An antibody Fv against the helical face of ZapA

A glutamate stands out at this site. It sits on a helix between an asparagine and an arginine, and forms a salt bridge with our starting antibody. The target it belongs to is cell division protein ZapA from Desulfuromonadales.

Here is the target sequence: MKQAVQVTILGQQYTIKSAMDPAEVCRVAEFVNEKIAEVVAASRAVDTLNTAVLALLNVGEAYLRLRDATQAREESLNVQLHDLVARLEKACPDSPPHEN

And here is the starting Fv: VH: DVQLQESGPSLVKPSQTLSLTCSVTGDSVEIMSFSWIRKFPGNRLEYMGYVNFRGDAIYNPSLKSRISITRDTSKNQYYLDLNSVTTEDTATYYCANFLGSYWGQGTLVTVSA VL: DIVLTQSPATLSVTPGNSVSLSCRASQSVNYFLHWYQQKSHESPRLLIKYTSELESGIPSRFRGRGRGTRFRLSINSVETEDFGMYFCQQLYSSPLTFGGGTKLEIK

Modelled complex:
């Protein structure tokens, strides 16, 4: 079920219809507004479109950094699991599969 | 939610460097930007500067020759170094996120001989 | 630097009455103005963001309005927990700056 949530971005109110929890929609808006405010505070933007484009670049870079950090953690966990399995195989007697 | 906590010495001698740490916990804090703000006796607030998610810092020009704000994203810790302090640097120091939604409890730092 | 001038410096009020606090900027900050409350021995608490947006968890008796260089914070029917310092902050241009504060005290 989609719910309507009002958020403010760049001084304008938007109604967002989403299946997301309203609190999640607000958290997304807060993050977007942080990146917009950083652009404004740095005095880089001269109009609304340029402000939005620069903010989108910052959002994109933040996403890629988080994605890369998550991948690095998954790789580290996989290495730790591999080492644990190897130690367990050495500690547990193998059944000799031998017939004759 | 995000939680912040300042730590460091409460007493620093003049001419030394004041070093404070802000420890942050919470979801997605590695992509947030964080500020240092201080409150002087007499209730005057001064925005000292902030560090963005890339580690780039922007400083109040009044402090630029003495201030360093850095971050260690792997520890979610943010640092304030203020060099060559004087008694006029006595204040309560706060860390906060850039938008001001989350603040640490503040730490009083006294600069005294 | 953008200077924020808050007035009055001190405002005495009887609980139940309404008040209005002023923040004037030396140049336009558009709508990039936040309001904070700070009680004794506590950290600042964000009340209003972007001139008029109420922060989550803040009572509806707080209301912000303004644009450009003139901003007001209204408190309808002041309660005893509202006494303390109030600061405006601009986020329009670096360095970010705070106003000098208004002390709200019991009459």
């Amino acid at each position: 079920m989609k719910q309507a949530v009002q958020v403010t971005i760049l001084g304008q109110q938007y109604t967002i219809k989403s299946a997301m929890d309203p609190a999640e929609v607000c958290r997304v808006a807060e993050f977007v507004n942080e990146k917009i405010a950083e652009v404004v505070a740095a005095s880089r933007a001269v109009d609304t479109l340029n402000t939005a484009v620069l903010a989108l670049l910052n959002v994109g870079e933040a996403y890629l950094r988080l994605r890369d950090a998550t991948q690095a953690r998954e790789e580290s966990l996989n290495v730790q699991l591999h080492d644990l399995v190897a130690r367990l195989e050495k500690a547990c007697p193998d059944s000799p599969p031998h017939e004759n | 939610d995000v939680q912040l906590q300042e730590s460091g010495p409460s007493l620093v001698k003049p001419s030394q460097t004041l070093s404070l740490t802000c420890s942050v916990t919470g979801d997605s804090v590695e992509i947030m930007s964080f500020s240092w703000i201080r409150k002087f006796p007499g209730n005057r607030l001064e925005y000292m500067g902030y560090v963005n998610f890339r580690g780039d810092a922007i400083y109040n020009p009044s402090l630029k020759s003495r201030i360093s704000i850095t971050r260690d994203t792997s520890k979610n810790q943010y640092y304030l170094d203020l060099n060559s302090v004087t008694t006029e640097d006595t204040a309560t120091y706060y860390c906060a996120n850039f938008l001001g939604s989350y603040w640490g409890q503040g730490t009083l730092v006294t600069v005294s001989a | 630097d953008i200077v924020l001038t808050q007035s009055p410096a001190t405002l005495s009020v009887t609980p139940g009455n309404s008040v209005s606090l002023s923040c004037r900027a030396s140049q336009s900050v558009n709508y990039f103005l936040h309001w904070y409350q700070q009680k004794s021995h506590e950290s600042p608490r964000l009340l209003i963001k972007y001139t008029s947006e109420l922060e989550s968890g803040i009572p509806s008796r707080f209301r912000g309005r303004g644009r450009g260089t003139r901003f007001r914070l209204s408190i309808n029917s002041v309660e005893t927990e509202d006494f303390g310092m109030y600061f405006c902050q601009q986020l329009y241009s670096s360095p970010l700056t705070f106003g000098g504060g208004t002390k709200l005290e019991i009459k």

Heavy-chain residues carry the prefix H:, light-chain residues L:, and target residues none; numbering runs sequentially along each chain. Our glutamate is E61, and its partner is H:R54 in CDR-H2. CDR-H1, CDR-H3 and the light chain lie along the helical stretch from F31 to A41, and CDR-L1 also reaches the loop at L10 and G11. Every structure and binding effect we look at comes from computation, with nothing measured. Each step modifies the working design, the best one so far, and is compared with it.

Step 1. Under H:M32→L + L:S94→N, predicted affinity falls sharply. H:M32 in CDR-H1 only grazes E34 and K35, while L:S94 in CDR-L3 hydrogen-bonds to the backbone of A41. The variant has no reliable placement on the target, so we cannot read its new contacts or say which substitution is responsible. We keep neither.

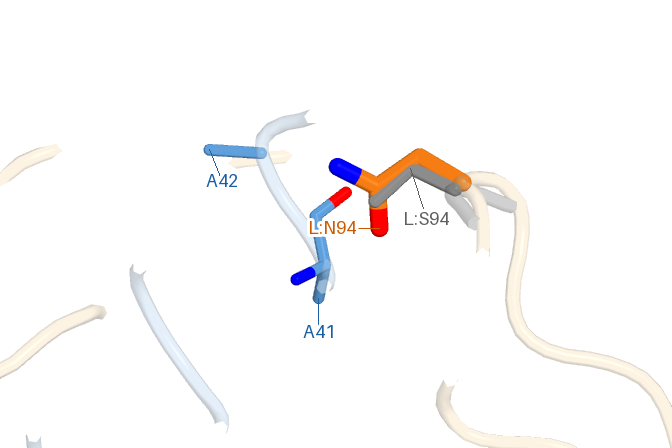
L:S94→N near A41 and A42, overlaid on the earlier pose, with the old side chain gray, the new one orange and target residues blue. Throughout, dashed lines are the polar contacts of just the one model drawn; a bond that most other predictions lack is treated as absent in the text.

Step 2. The complex bearing H:I31→K is likely far looser than with the working design. This CDR-H1 isoleucine rests against F31, A62 and L66, and its backbone hydrogen-bonds to K35. With lysine, no dependable pose emerges. A charged side chain probably suits this hydrophobic patch poorly, especially with K35 and R65 nearby, and isoleucine stays.

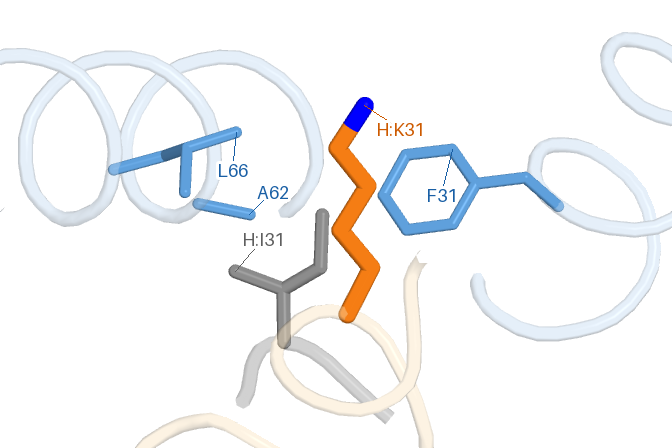
H:I31→K overlaid on the earlier pose, with F31, A62 and L66.

Step 3. For L:F32→Y, the predicted effect on binding is favorable. Both rings pack against V40 from CDR-L1, and the added hydroxyl shows no new hydrogen bond to the target, so the contacts leave the gain unexplained. The tyrosine enters the working design.

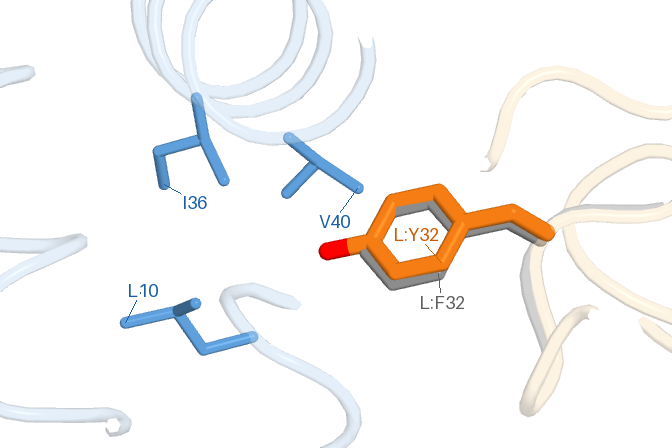
L:F32→Y with L10, I36 and V40.

Step 4. With L:S94→T, computed affinity hardly moves. Threonine keeps the backbone-to-backbone hydrogen bond with A41, gives up serine's other bond to that backbone, and packs on A41 instead. This looks like an even exchange of polar for nonpolar contact, and we stay with serine.

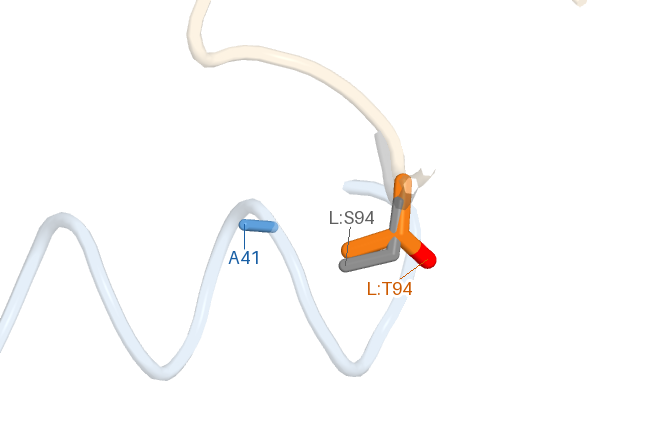
L:S94→T beside A41.

Step 5. The complex carrying L:Y32→M is likely about as tight as before. Methionine covers A37 as well as V40, but next door L:Y31 loses its hydrogen bonds to the backbone of L10 and G11. The two effects may cancel, which suggests that a flexible hydrophobic side chain can stand in for the ring. Tyrosine remains.

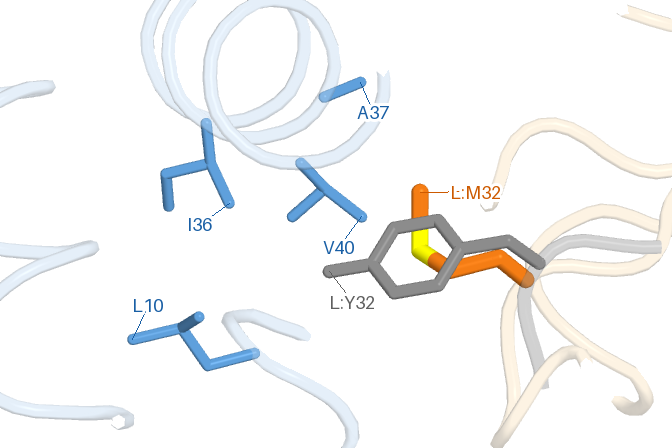
L:Y32→M with L10, I36, A37 and V40.

Step 6. The prediction for H:R54→Q + H:F98→L is strongly unfavorable. Besides its salt bridge to E61, H:R54 hydrogen-bonds to N58 and packs on E61 and R65, while H:F98 in CDR-H3 lies across A37 and E38. The variant cannot be placed with confidence. It gives up a charge and an aromatic ring together, so we cannot separate their costs, and we discard the pair.

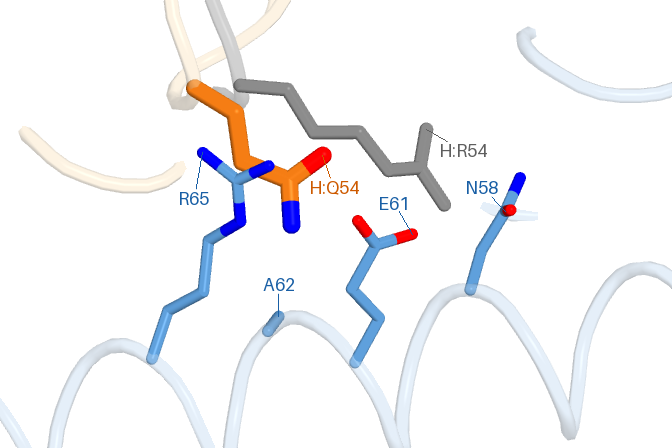
H:R54→Q with N58, E61, A62 and R65.

Step 7. Under H:L99→F + L:Y31→E, modelled affinity drops steeply. In CDR-H3, phenylalanine extends leucine's contact with E34 to N33 and A37. In CDR-L1, tyrosine's packing and backbone hydrogen bonds at L10 and G11 give way to a glutamate that just brushes G11. H:F53 also comes off K35, and H:R54 off R65. Losing the hold on the loop is a plausible cause, though the larger ring at H:99 could contribute. Neither is retained.

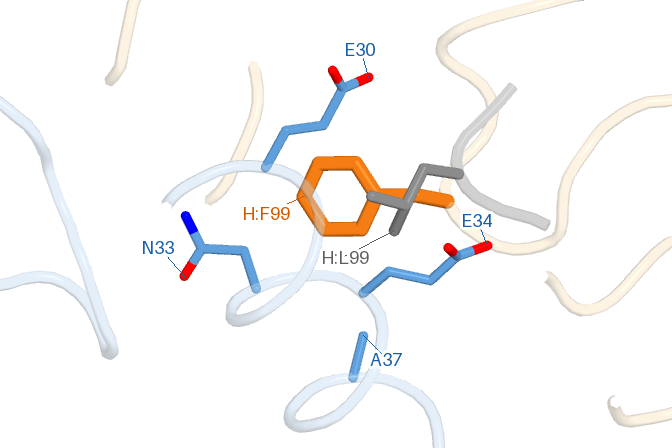
H:L99→F with E30, N33, E34 and A37.

Step 8. With H:Y50→R + H:R54→I, both in CDR-H2, the complex is likely no different in strength. Isoleucine still packs on E61 and R65, but cannot make the salt bridge or the hydrogen bond to N58. The new arginine hydrogen-bonds to the backbone of A41, where tyrosine only skimmed E38 and A41. Packing grows around A37, A41 and A42, while H:F53 leaves K35 and L:S94 loses its backbone-to-backbone bond. So the E61 salt bridge appears dispensable here, perhaps because other contacts compensate. The working design is unchanged.

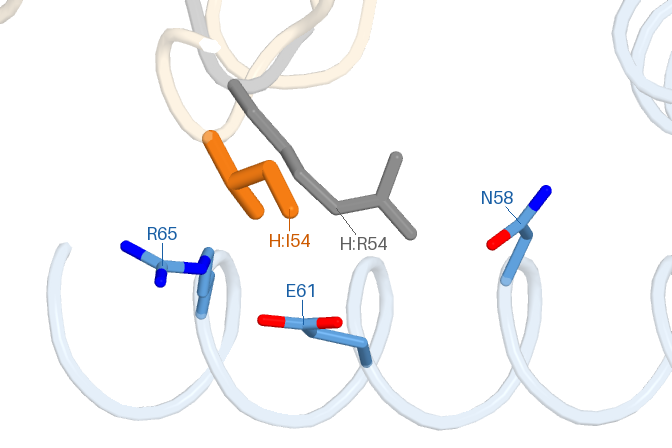
H:R54→I with N58, E61 and R65.

Step 9. For H:R54→D + H:F98→R, the computed verdict on binding is heavily unfavorable. No trustworthy pose is found, so we reason from the old contacts. Aspartate would put a negative charge beside E61, and arginine would replace the ring covering A37 and E38 with a flexible, charged chain. Either could be costly, and we take neither forward.

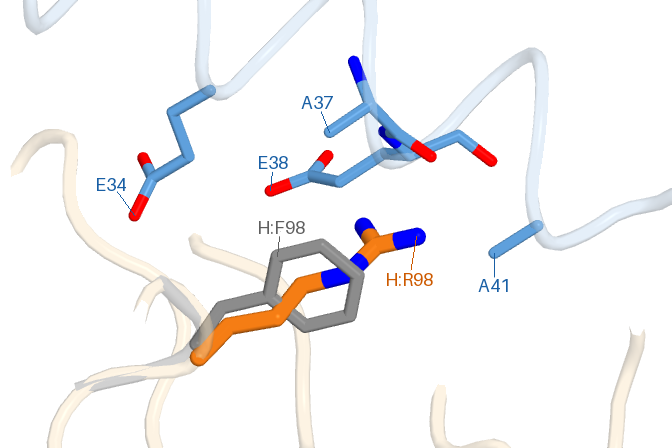
H:F98→R overlaid on the earlier pose, with E34, A37, E38 and A41.

Step 10. Under L:L91→W, expected affinity goes down a long way. This CDR-L3 leucine only lightly touches A37, V40 and A41. Tryptophan packs on A37, but its neighbor L:Y92 loses V40. The bulky ring probably crowds the loop and costs more than it adds, so leucine stays.

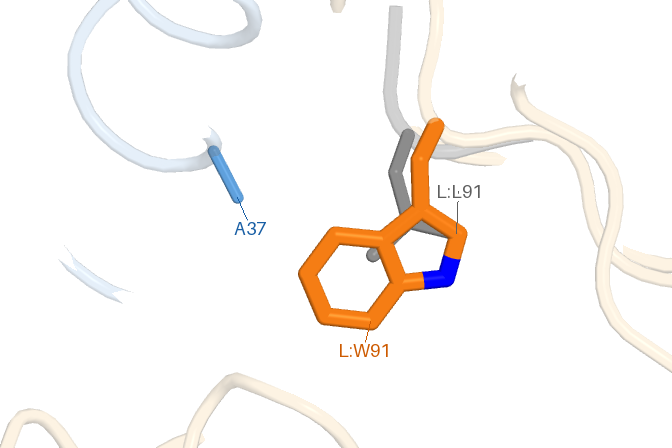
L:L91→W beside A37.

Step 11. The complex bearing H:S33→N + L:L91→M is likely as tight as the working design's. In CDR-H1, asparagine preserves serine's hydrogen bond to E38, though not the backbone bond to E34. Methionine, like leucine, makes only glancing contact. Elsewhere, packing increases on A37 and A41, while contacts with K35, R65 and the L10 backbone are lost. The pair seems tolerated, but we do not adopt it.

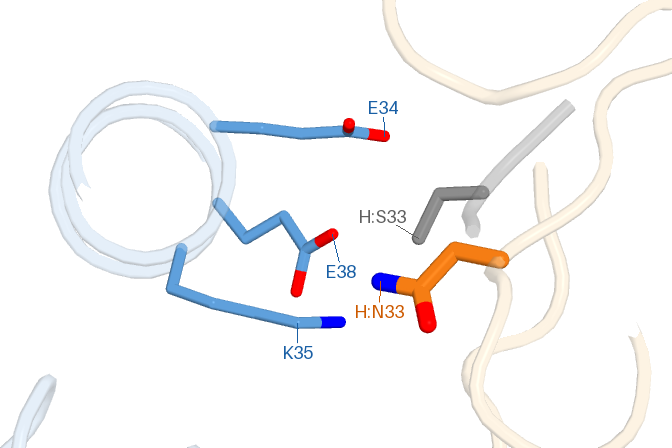
H:S33→N with E34, K35 and E38.

Step 12. The predicted call on H:S101→K + L:N30→D is favorable. H:S101 in CDR-H3 has no stable contact with the target, whereas lysine reaches E30 and forms a salt bridge. Position L:30 in CDR-L1 makes no lasting contact either way, and the binder's own H:E30 slips off L66. The new charge pair is the natural explanation, although neither substitution is tested alone. Both join the working design.

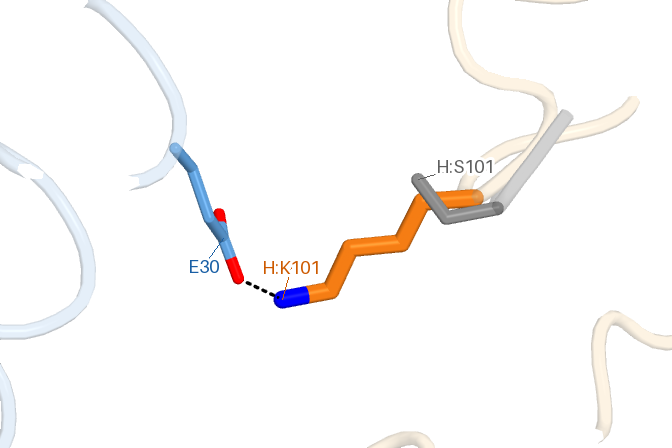
H:S101→K beside the target's E30.

Step 13. With H:M32→Y + H:S33→R, computed affinity plunges. Methionine only grazes the helix, but serine sits close enough to hydrogen-bond to E38 and, through its backbone, to E34. The variant has no convincing pose. Arginine might seem a good match for those glutamates, yet there may be too little room for two large side chains here. We set both aside.

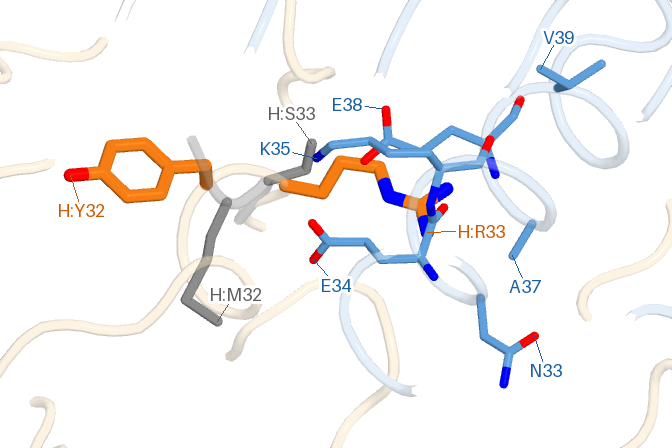
H:M32→Y + H:S33→R overlaid on the earlier pose, with N33, E34, K35, A37, E38 and V39.

Step 14. When H:R54→Q + H:F98→L returns on the current working design, the complex is again likely looser, though less drastically. This time we can inspect a pose. Glutamine hydrogen-bonds to N58 and E61 but forms no salt bridge, and leucine touches E34, A37 and E38 just as phenylalanine does. H:E30 regains L66, while H:F53 loses N58 and L:Y92 loses V40. The missing charge, the smaller hydrophobic surface or both may account for the decline, and the pair is rejected again.

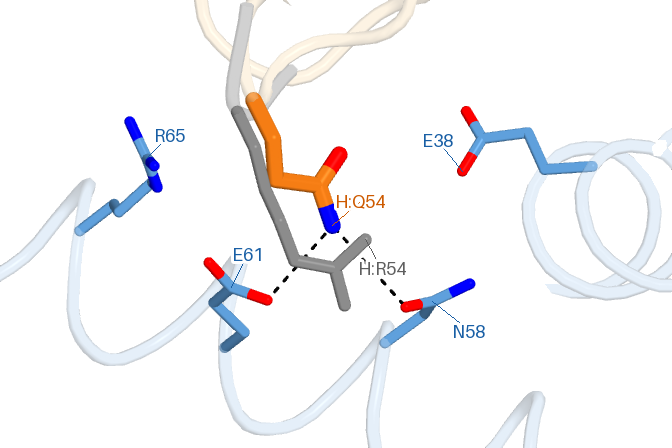
H:R54→Q with E38, N58, E61 and R65.

Step 15. For H:M32→N + H:L99→I, the modelled effect on binding is favorable. Asparagine lightly touches F31 and E38 in addition to E34 and K35, and isoleucine packs on E34 as leucine does. L:Y50 gains a hydrogen bond to the N33 backbone. Against that, H:I31 loses A62, H:F53 loses R65, and the framework's H:R71 comes close to the like-charged R65. These mixed contacts do not clearly explain the gain or assign it to one substitution. We carry both forward.

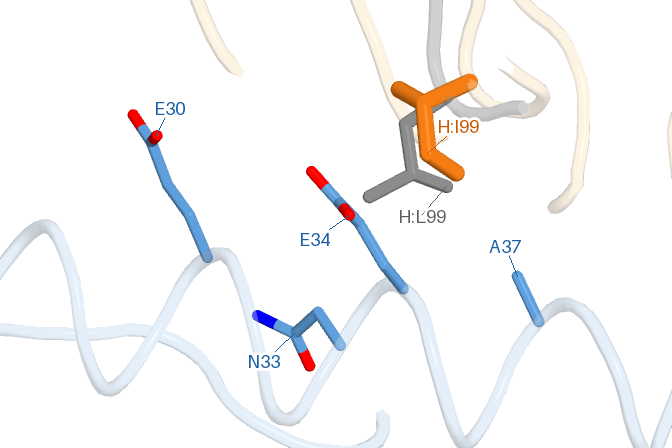
H:L99→I with E30, N33, E34 and A37.

Step 16. Under L:Y50→H, predicted affinity falls a great deal. The CDR-L2 tyrosine packs on N33 and hydrogen-bonds to its backbone, while histidine scarcely reaches it. L:Y32 also loses A37, and L:E53 picks up a contact with T8. The shorter side chain seems unable to span the gap to the helix, so we keep tyrosine.

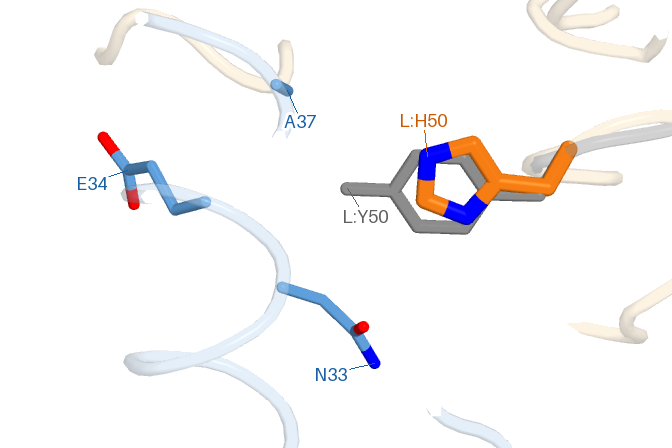
L:Y50→H with N33, E34 and A37.

Step 17. The complex carrying L:L91→Y + L:S93→F is likely looser than with the working design. Tyrosine only skims V40 and A41. Phenylalanine packs on R44, where serine merely brushes A41, but L:S94 loses its backbone-to-backbone bond with A41. As with tryptophan at L:91, added bulk may disturb CDR-L3, although either ring could be responsible here. Neither is kept.

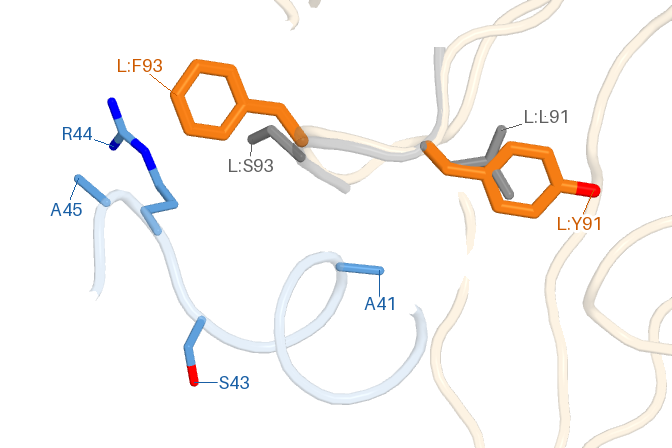
L:L91→Y + L:S93→F with A41, S43, R44 and A45.

The best design overall is the one from step 15, which differs from the start by H:M32→N + H:L99→I + H:S101→K + L:N30→D + L:F32→Y. It is predicted to bind far better than the starting antibody, with moderate confidence in the modelled interface.

Here is its sequence: VH: DVQLQESGPSLVKPSQTLSLTCSVTGDSVEINSFSWIRKFPGNRLEYMGYVNFRGDAIYNPSLKSRISITRDTSKNQYYLDLNSVTTEDTATYYCANFIGKYWGQGTLVTVSA VL: DIVLTQSPATLSVTPGNSVSLSCRASQSVDYYLHWYQQKSHESPRLLIKYTSELESGIPSRFRGRGRGTRFRLSINSVETEDFGMYFCQQLYSSPLTFGGGTKLEIK

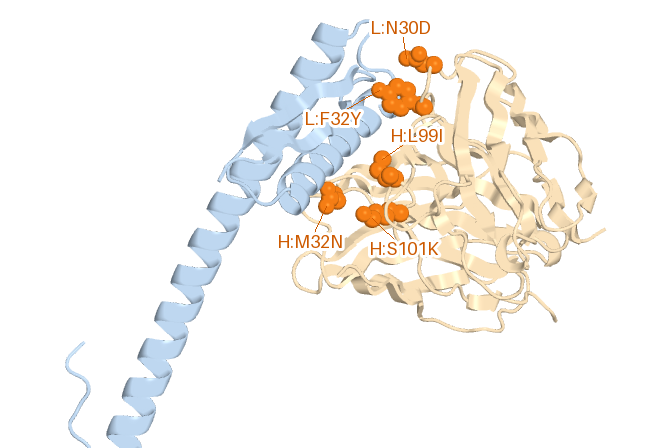
The whole final complex, with the target pale blue, the binder pale orange and the side chains that differ from the start as orange spheres.

So what does this target want? The predictions favor hydrophobic cover along the helix: isoleucine at H:31 against F31, isoleucine at H:99 against E34, phenylalanine at H:98 over A37, E38 and A41, and tyrosines at L:32 and L:92 on V40, with methionine a workable alternative at L:32. They also favor reaching the target's backbone, with tyrosine at L:50 for N33, tyrosine at L:31 for L10 and G11, and serine or threonine at L:94 for A41. A compact hydrogen-bonding residue at H:33 suits E38.

At the acidic ends of the site, the favored design offers positive charge. H:K101 and the framework's L:K49 pair with E30, and H:R54 pairs with E61 while H:F53 packs alongside. That arginine is replaceable by isoleucine, at least when H:50 becomes arginine. Like charges remain close together at H:R71 and R65, and at L:E55 and E30, and their cost is untested.

The clearest things to avoid, by these predictions, are lysine at H:31, histidine at L:50 and tryptophan at L:91. Paired substitutions add more tentative warnings against enlarging H:32 and H:33 together, replacing H:R54 and H:F98 together, removing the ring at L:31, and crowding CDR-L3 with further aromatic side chains.